Substitutions in a minibinder against a metal-sulfur cluster assembly factor

The binder covered a surface of the metal-sulfur cluster assembly factor formed mostly by loops, where exposed hydrophobic side chains lay among serines and glutamates. The starting design had 67 residues and three helices. All structures and binding outcomes described here were predicted by computation, not measured.

Target sequence: MITKKKIIEALKEVVDPELGLNVIDLGLIYDIKVEKEKVFVKMTLTSSFCPMSQFLVNEVENKIKEIGAKDVKVQVVFKPPWSPERMSKKARKLLGFK

Starting binder: DRRERYERRARRYERAFVARHRRFGAVQSAFARLMNGEALSDRERRAYEQYRRDKRLFIRLIARLLQ

Backbone model:
Amino acid sequence: MITKKKIIEALKEVVDPELGLNVIDLGLIYDIKVEKEKVFVKMTLTSSFCPMSQFLVNEVENKIKEIGAKDVKVQVVFKPPWSPERMSKKARKLLGFK
Amino acid sequence: DRRERYERRARRYERAFVARHRRFGAVQSAFARLMNGEALSDRERRAYEQYRRDKRLFIRLIARLLQ
């Protein structure tokens, strides 16, 4: 019953406190794999210095558990490096660039 | 190569941003306290606000490298 689509919608509620934008709009989620009620997430951060990284990872994990996942693993990667091209059009507008 | 030039230049902007904020634990302390609902000192609040402004500027600067 857990789907990638449901996970993506749930993660729109997880906000990066450094920028005030959600992790989906920022393009921080690189991959989601679902095996029944087990979920693996590969994600990145907007810079190598991110004082809120552990809180953000925990929020992602907790949100996926809230929708019914029983085992959630979140891996932070920096390859490929994040770039503003990954942001949604809405997020780019909110930060003041196209 | 255009992608390689972007990544080199973006990394230089990132290093400058990180260097500005790494030495002051006030930024890390401020974020931790905010997430726990704890009060910030005036120094922590100023560091937090400056960090967020500088982070937005950093992102706008590297976005211009792609245009």
């Amino acid at each position: 019953m857990i789907t990638k689509k449901k996970i993506i919608e749930a993660l729109k509620e997880v906000v990066d406190p450094e920028l005030g934008l959600n992790v989906i709009d920022l393009g921080l989620i690189y991959d989601i794999k679902v095996e029944k009620e087990k979920v693996f997430v590969k994600m990145t951060l907007t810079s190598s210095f991110c004082p809120m990284s552990q809180f953000l990872v925990n929020e992602v994990e907790n949100k996926i558990k809230e929708i019914g996942a029983k085992d959630v693993k979140v891996q932070v990667v920096f390859k490929p490096p994040w770039s503003p091209e990954r942001m949604s059009k809405k997020a780019r507008k909110l930060l003041g660039f196209k | 190569d255009r992608r390689e030039r972007y990544e080199r230049r973006a990394r230089r902007y990132e290093r400058a941003f990180v260097a500005r904020h790494r030495r002051f634990g006030a930024v890390q302390s401020a974020f931790a306290r905010l997430m726990n609902g704890e009060a910030l000192s005036d120094r922590e609040r100023r560091a937090y606000e400056q960090y967020r402004r500088d982070k937005r500027l950093f992102i706008r600067l590297i976005a211009r490298l792609l245009q």

Each variant was compared with its parent, the best design up to that point. Residues belong to the binder unless assigned to the target.

1. E14K and I59K introduced lysines. E14 had hydrogen-bonded to target S48 and rested against S47, while I59 lay among target L19, W82, P84, L95 and F97. The pair was predicted to destabilize the complex severely. No reliable pose emerged; losing a hydrogen-bond acceptor and placing a charge in a hydrophobic pocket could each have contributed.

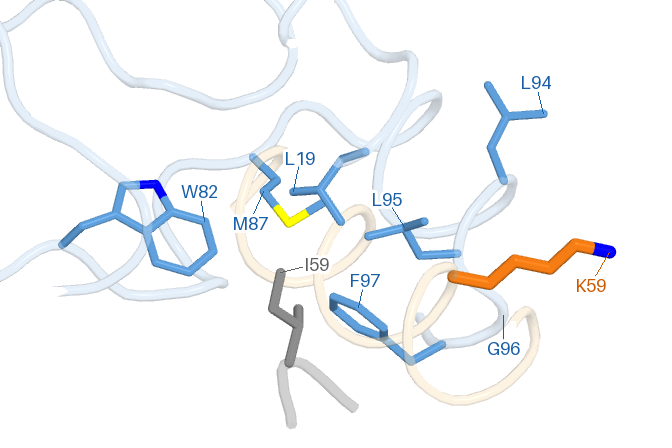
I59K overlaid on the parent's pose near target L19, W82, L95 and F97, with the old side chain gray, the new one orange and target residues blue. The close-ups each come from a single predicted structure, whose polar contacts are dashed; the description keeps to bonds found in a majority of the models.

2. F31Y and Y51M altered aromatics that touched target E18 and P51. F31 also met target M52, and Y51 met target F49 and hydrogen-bonded to E18. The predicted effect was destabilizing. Y31 gained a hydrogen bond to target E18, but M51 kept only its packing there, suggesting that the ring at 51 was hard to replace.

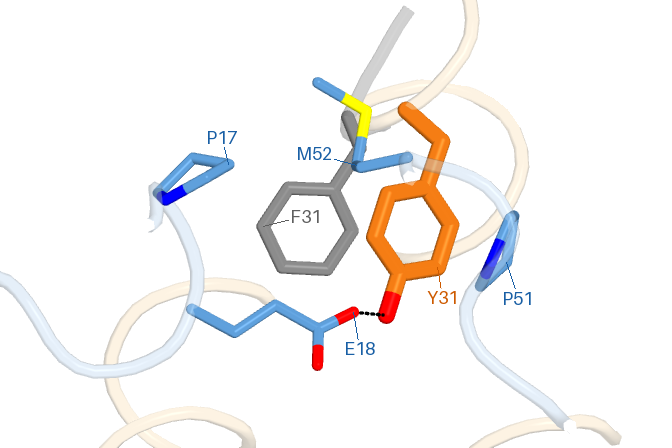
F31Y beside target P17, E18, P51 and M52.

3. F17Y and H21F changed residues that grazed target F49; M35G and L66E changed residues lying against target M52 and F55, and E85, respectively. Together they were predicted to destabilize the complex. F21 gained packing on target F49 and P51, but G35 gave up most of its contact. E66 probably repelled target E85, whose salt bridge with R3 disappeared.

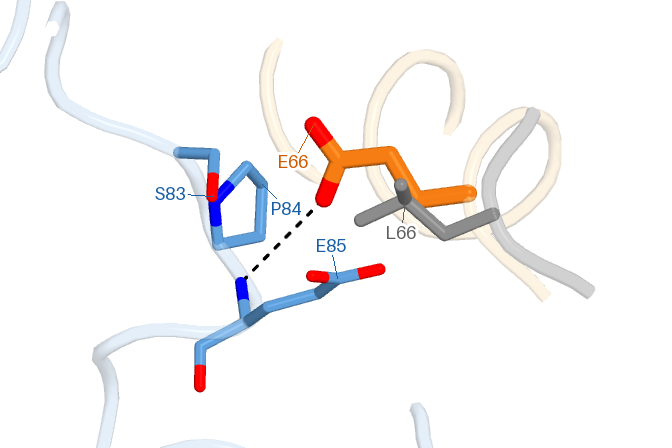
L66E beside target S83, P84 and E85.

4. Y6I, E14D, R22Q and L66D replaced residues touching target S83, S47 and S48, F49 (faintly) and E85, respectively. Predicted stability fell sharply. D14 preserved the glutamate's contacts, so likelier causes were I6 losing touch with the target and D66 bringing a negative charge near target E85.

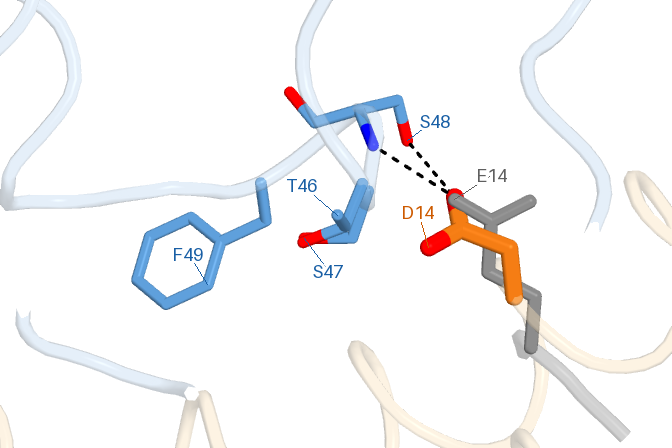
E14D beside target T46, S47, S48 and F49.

5. D1S, V27L, Q28N and M35Q were combined. Of the old residues, only M35 had substantial contacts, with target M52 and F55. The predicted stability of the complex was essentially unchanged, and the parent was retained. Q35 traded target F55 for a hydrogen bond to the backbone of target P51, apparently an even exchange.

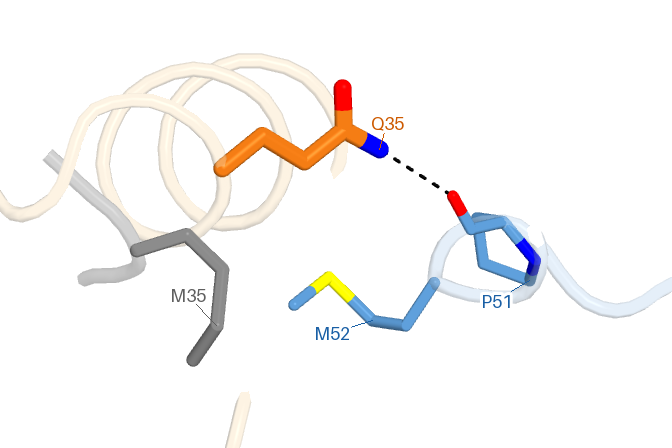
M35Q near target P51 and M52, with the old binder overlaid on the new pose.

6. F31L, A32D, Y51W and K55E came next. F31 and Y51 had flanked target E18 and P51, A32 had no steady contact, and K55 formed a salt bridge with target E18 and a hydrogen bond to T46. The set was predicted to destabilize the complex greatly. No dependable pose was found. Charge reversal beside target E18 was a plausible cause, though it was not isolated.

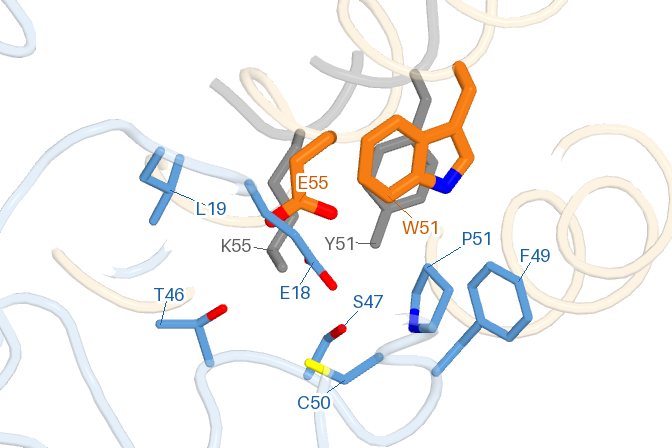
K55E and Y51W overlaid on the parent's pose near target E18, L19, T46, F49 and P51.

7. E14R replaced the hydrogen-bonding partner of target S48, and V27F changed a residue with no steady contact. A large destabilization was predicted. R14 only brushed target T46 and S47, and F27 remained clear of the target. Arginine cannot accept hydrogen bonds as a carboxylate does, which probably explained much of the loss.

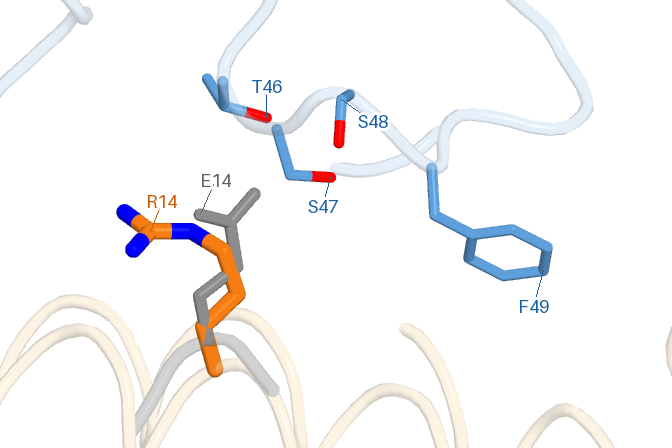
E14R beside target T46, S47, S48 and F49.

8. R3L, F17Y, V18A and F31M affected the salt bridge to target E85, light and firmer contacts with target F49, and packing on target E18, P51 and M52. The variant was predicted to destabilize the complex. M31 kept its partners and L3 found target P81, but Y17 and A18 lost contact. The unchanged E14 also left target S47 and S48, suggesting that the first helix had shifted.

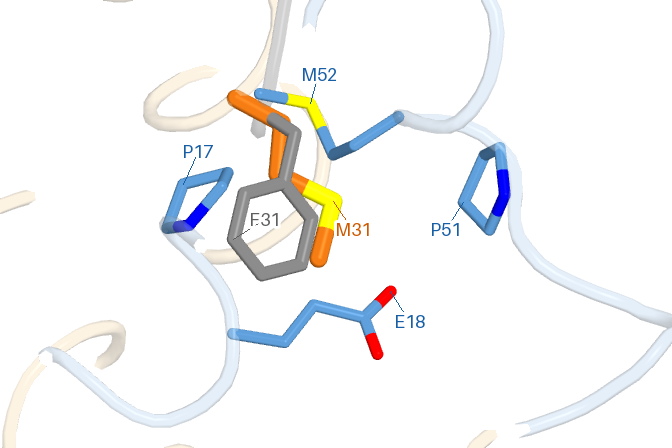
F31M beside target P17, E18, P51 and M52.

9. R3M and E14P replaced the first helix's partners for target E85 and S48. The complex was predicted to be far less stable. No credible pose remained. Methionine cannot form the salt bridge, and proline may have distorted the helix as well as removing the hydrogen bonds.

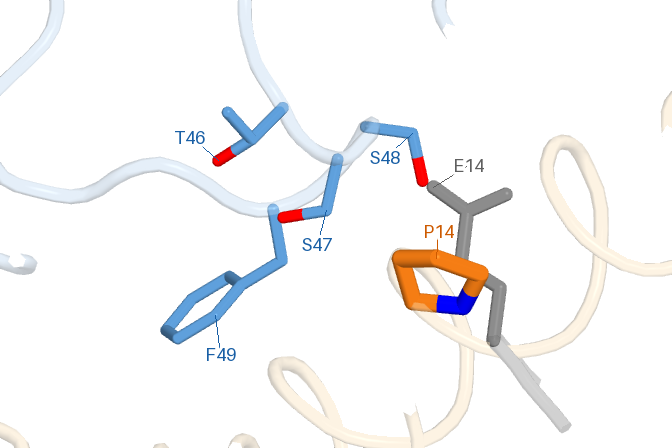
E14P overlaid on the parent's pose near target T46, S47, S48 and F49.

10. R22F and A32Y added aromatics where R22 had grazed target F49 and A32 had made no lasting contact. This was predicted to destabilize the complex. F22 reached target P51 and Y32 found no partner, while hydrogen bonds from E14 to target S48 and from R52 to target E18 were lost. The new packing apparently did not compensate.

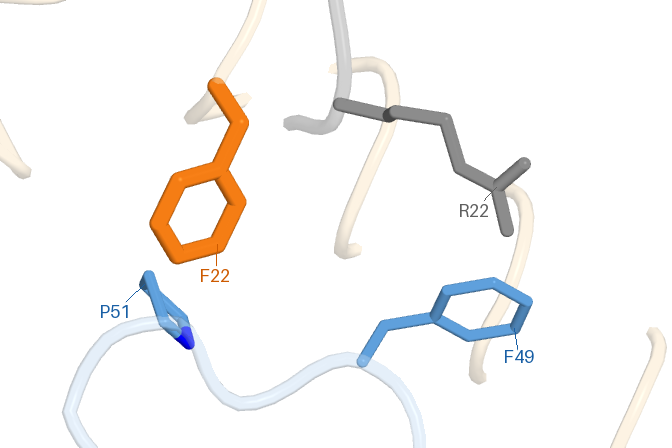
R22F beside target F49 and P51.

11. R3L, E14D, Q28Y and R52K changed residues that met target E85, S47 and S48, F49 and P51 (faintly), and the E18 backbone, respectively. The prediction was a steep loss of stability. R2 took over the salt bridge and Y28 reached target P51, but D14 bonded to target S47 instead of S48, K52 moved to target L19, and K55 released target T46. This polar rearrangement was probably costly.

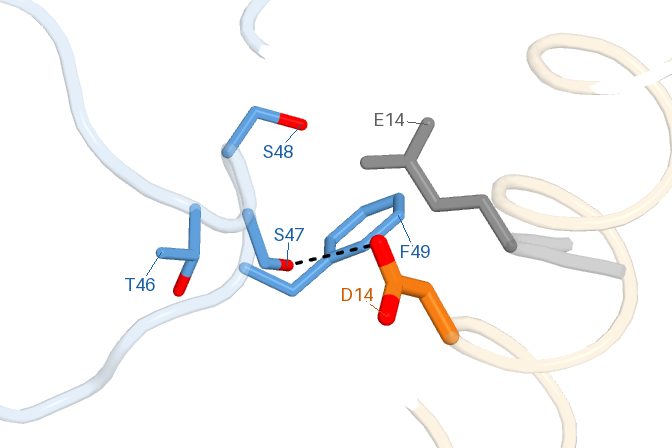
E14D with target T46, S47, S48 and F49.

12. F31Y was paired with I59H. F31 had touched target E18, P51 and M52, and I59 had filled the pocket around target L19 and W82. These substitutions were predicted to destabilize the complex strongly. The pose was uncertain, but since Y31 had kept its contacts in variant 2, polar histidine in the pocket was the likelier cause.

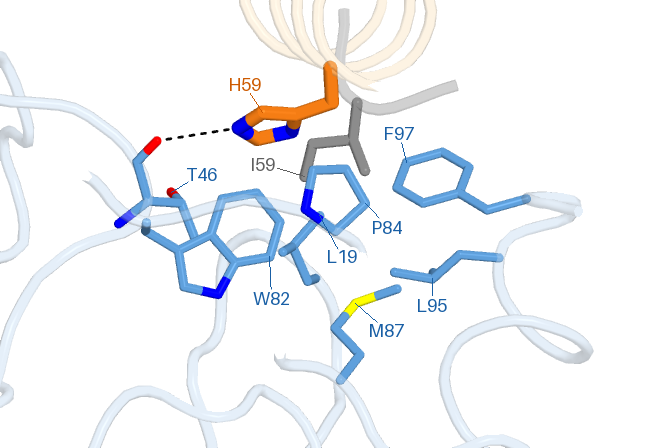
I59H near target L19, W82, P84, L95 and F97.

13. R23H, M35N, R43E and Y48W were made together. R23 and R43 had no steady contacts, M35 lay against target M52 and F55, and Y48 skimmed target P17. The combination was predicted to stabilize the complex and became the parent. W48 spread across target P17, E18 and M52, N35 hydrogen-bonded to the target P51 backbone, and F31 shifted from target M52 to F49. Because Q35 had made a similar bond without net gain, the larger ring at 48 was a plausible, unproven source of the improvement.

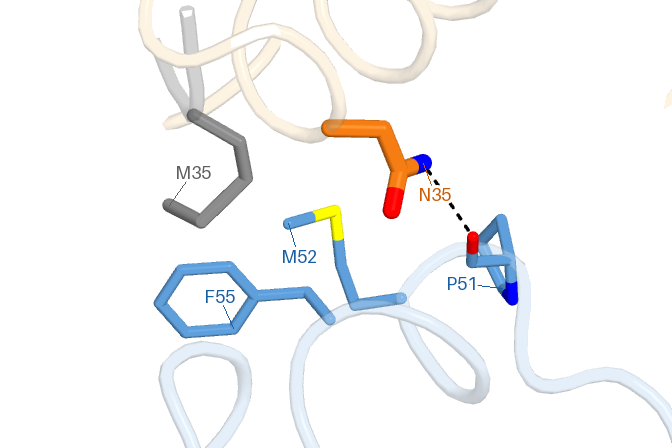
M35N near target P51, M52 and F55, with the old binder overlaid on the new pose.

14. R3Y and E14S replaced the new parent's salt bridge to target E85 and hydrogen bonds to target S48. Pronounced destabilization was predicted. Both new residues made only glancing contact, and although R2 picked up target E85, L34 and N35 left target M52. Serine was probably too short to stand in for glutamate.

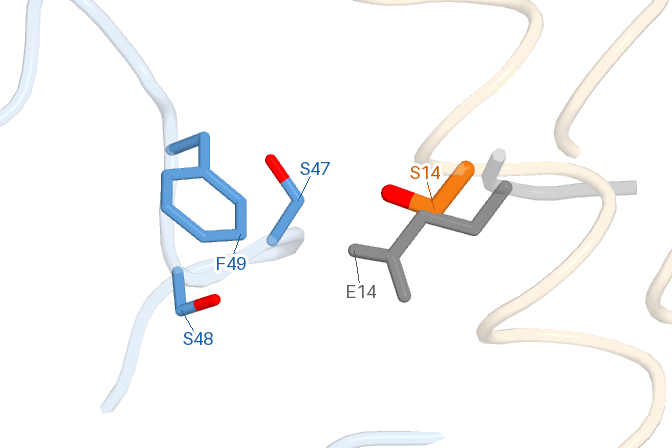
E14S beside target S47, S48 and F49.

15. D1S and R20K changed residues with no steady target contact. They were predicted to stabilize the complex, and both were carried forward. Neither new residue engaged the target, so the contacts did not explain the gain.

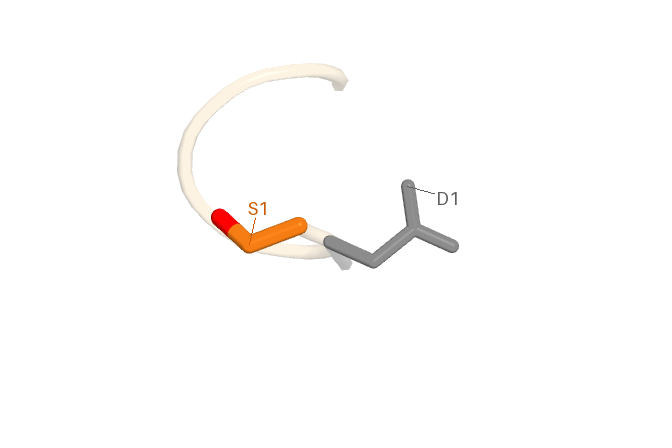
D1S, with no target residue close enough to be drawn.

16. R22N, R52V, R56E and R60S removed arginines. R22 had grazed target F49, R52 had hydrogen-bonded to the backbone of target P17 and E18, and R56 and R60 had lain against target L95 and F97. The variant was predicted to destabilize the complex substantially. The replacements made faint contact or none, probably because they lacked arginine's reach and its hydrogen-bond donors.

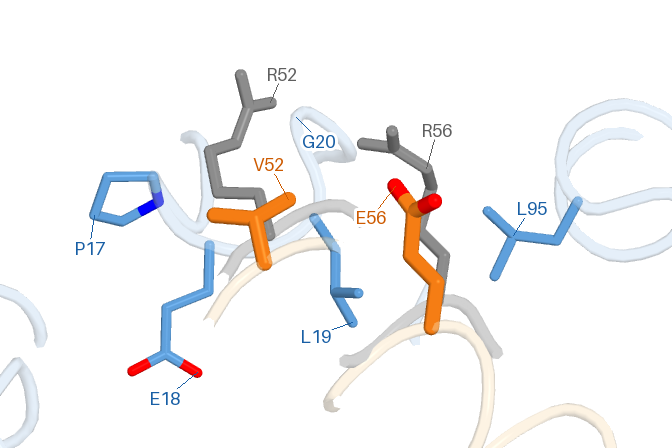
R52V and R56E near target P17, E18, L19, G20 and L95.

The best design was variant 15, carrying D1S, R20K, R23H, M35N, R43E and Y48W. Its interface was modelled with confidence, and it was predicted to form a much more stable complex than the starting design.

Final binder: SRRERYERRARRYERAFVAKHRHFGAVQSAFARLNNGEALSDEERRAWEQYRRDKRLFIRLIARLLQ

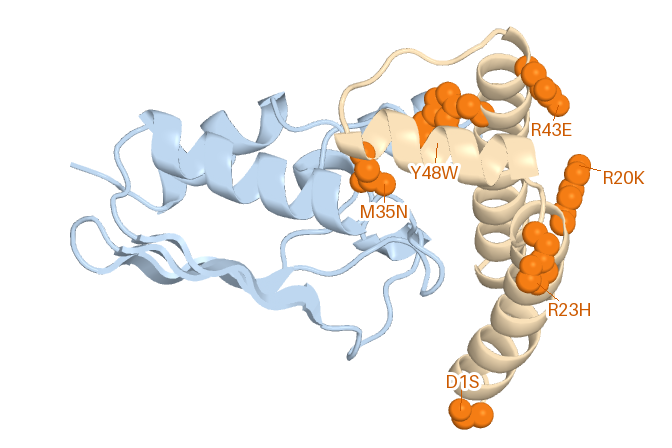
The final complex, with the target pale blue, the binder pale orange and the side chains that differ from the start as orange spheres.

Although no substitution was tested alone, the predictions favored glutamate at 14 against target S47 and S48; every variant that replaced it fared far worse. They also favored a hydrophobic side chain at 59, in the pocket of target L19, W82, L95 and F97, and a cationic K55 with hydrogen-bond donors Y51 and R52 around target E18. Aromatics at 31 and 48 covered target F49 and P51, and P17 and M52, respectively, while position 35 accepted an amide. Near target E85, the preferred arrangement was arginine at 3 and leucine at 66. The predictions argued against acids at 55 or 66, charged or polar residues at 59, and shortening the arginines at 52, 56 and 60 together.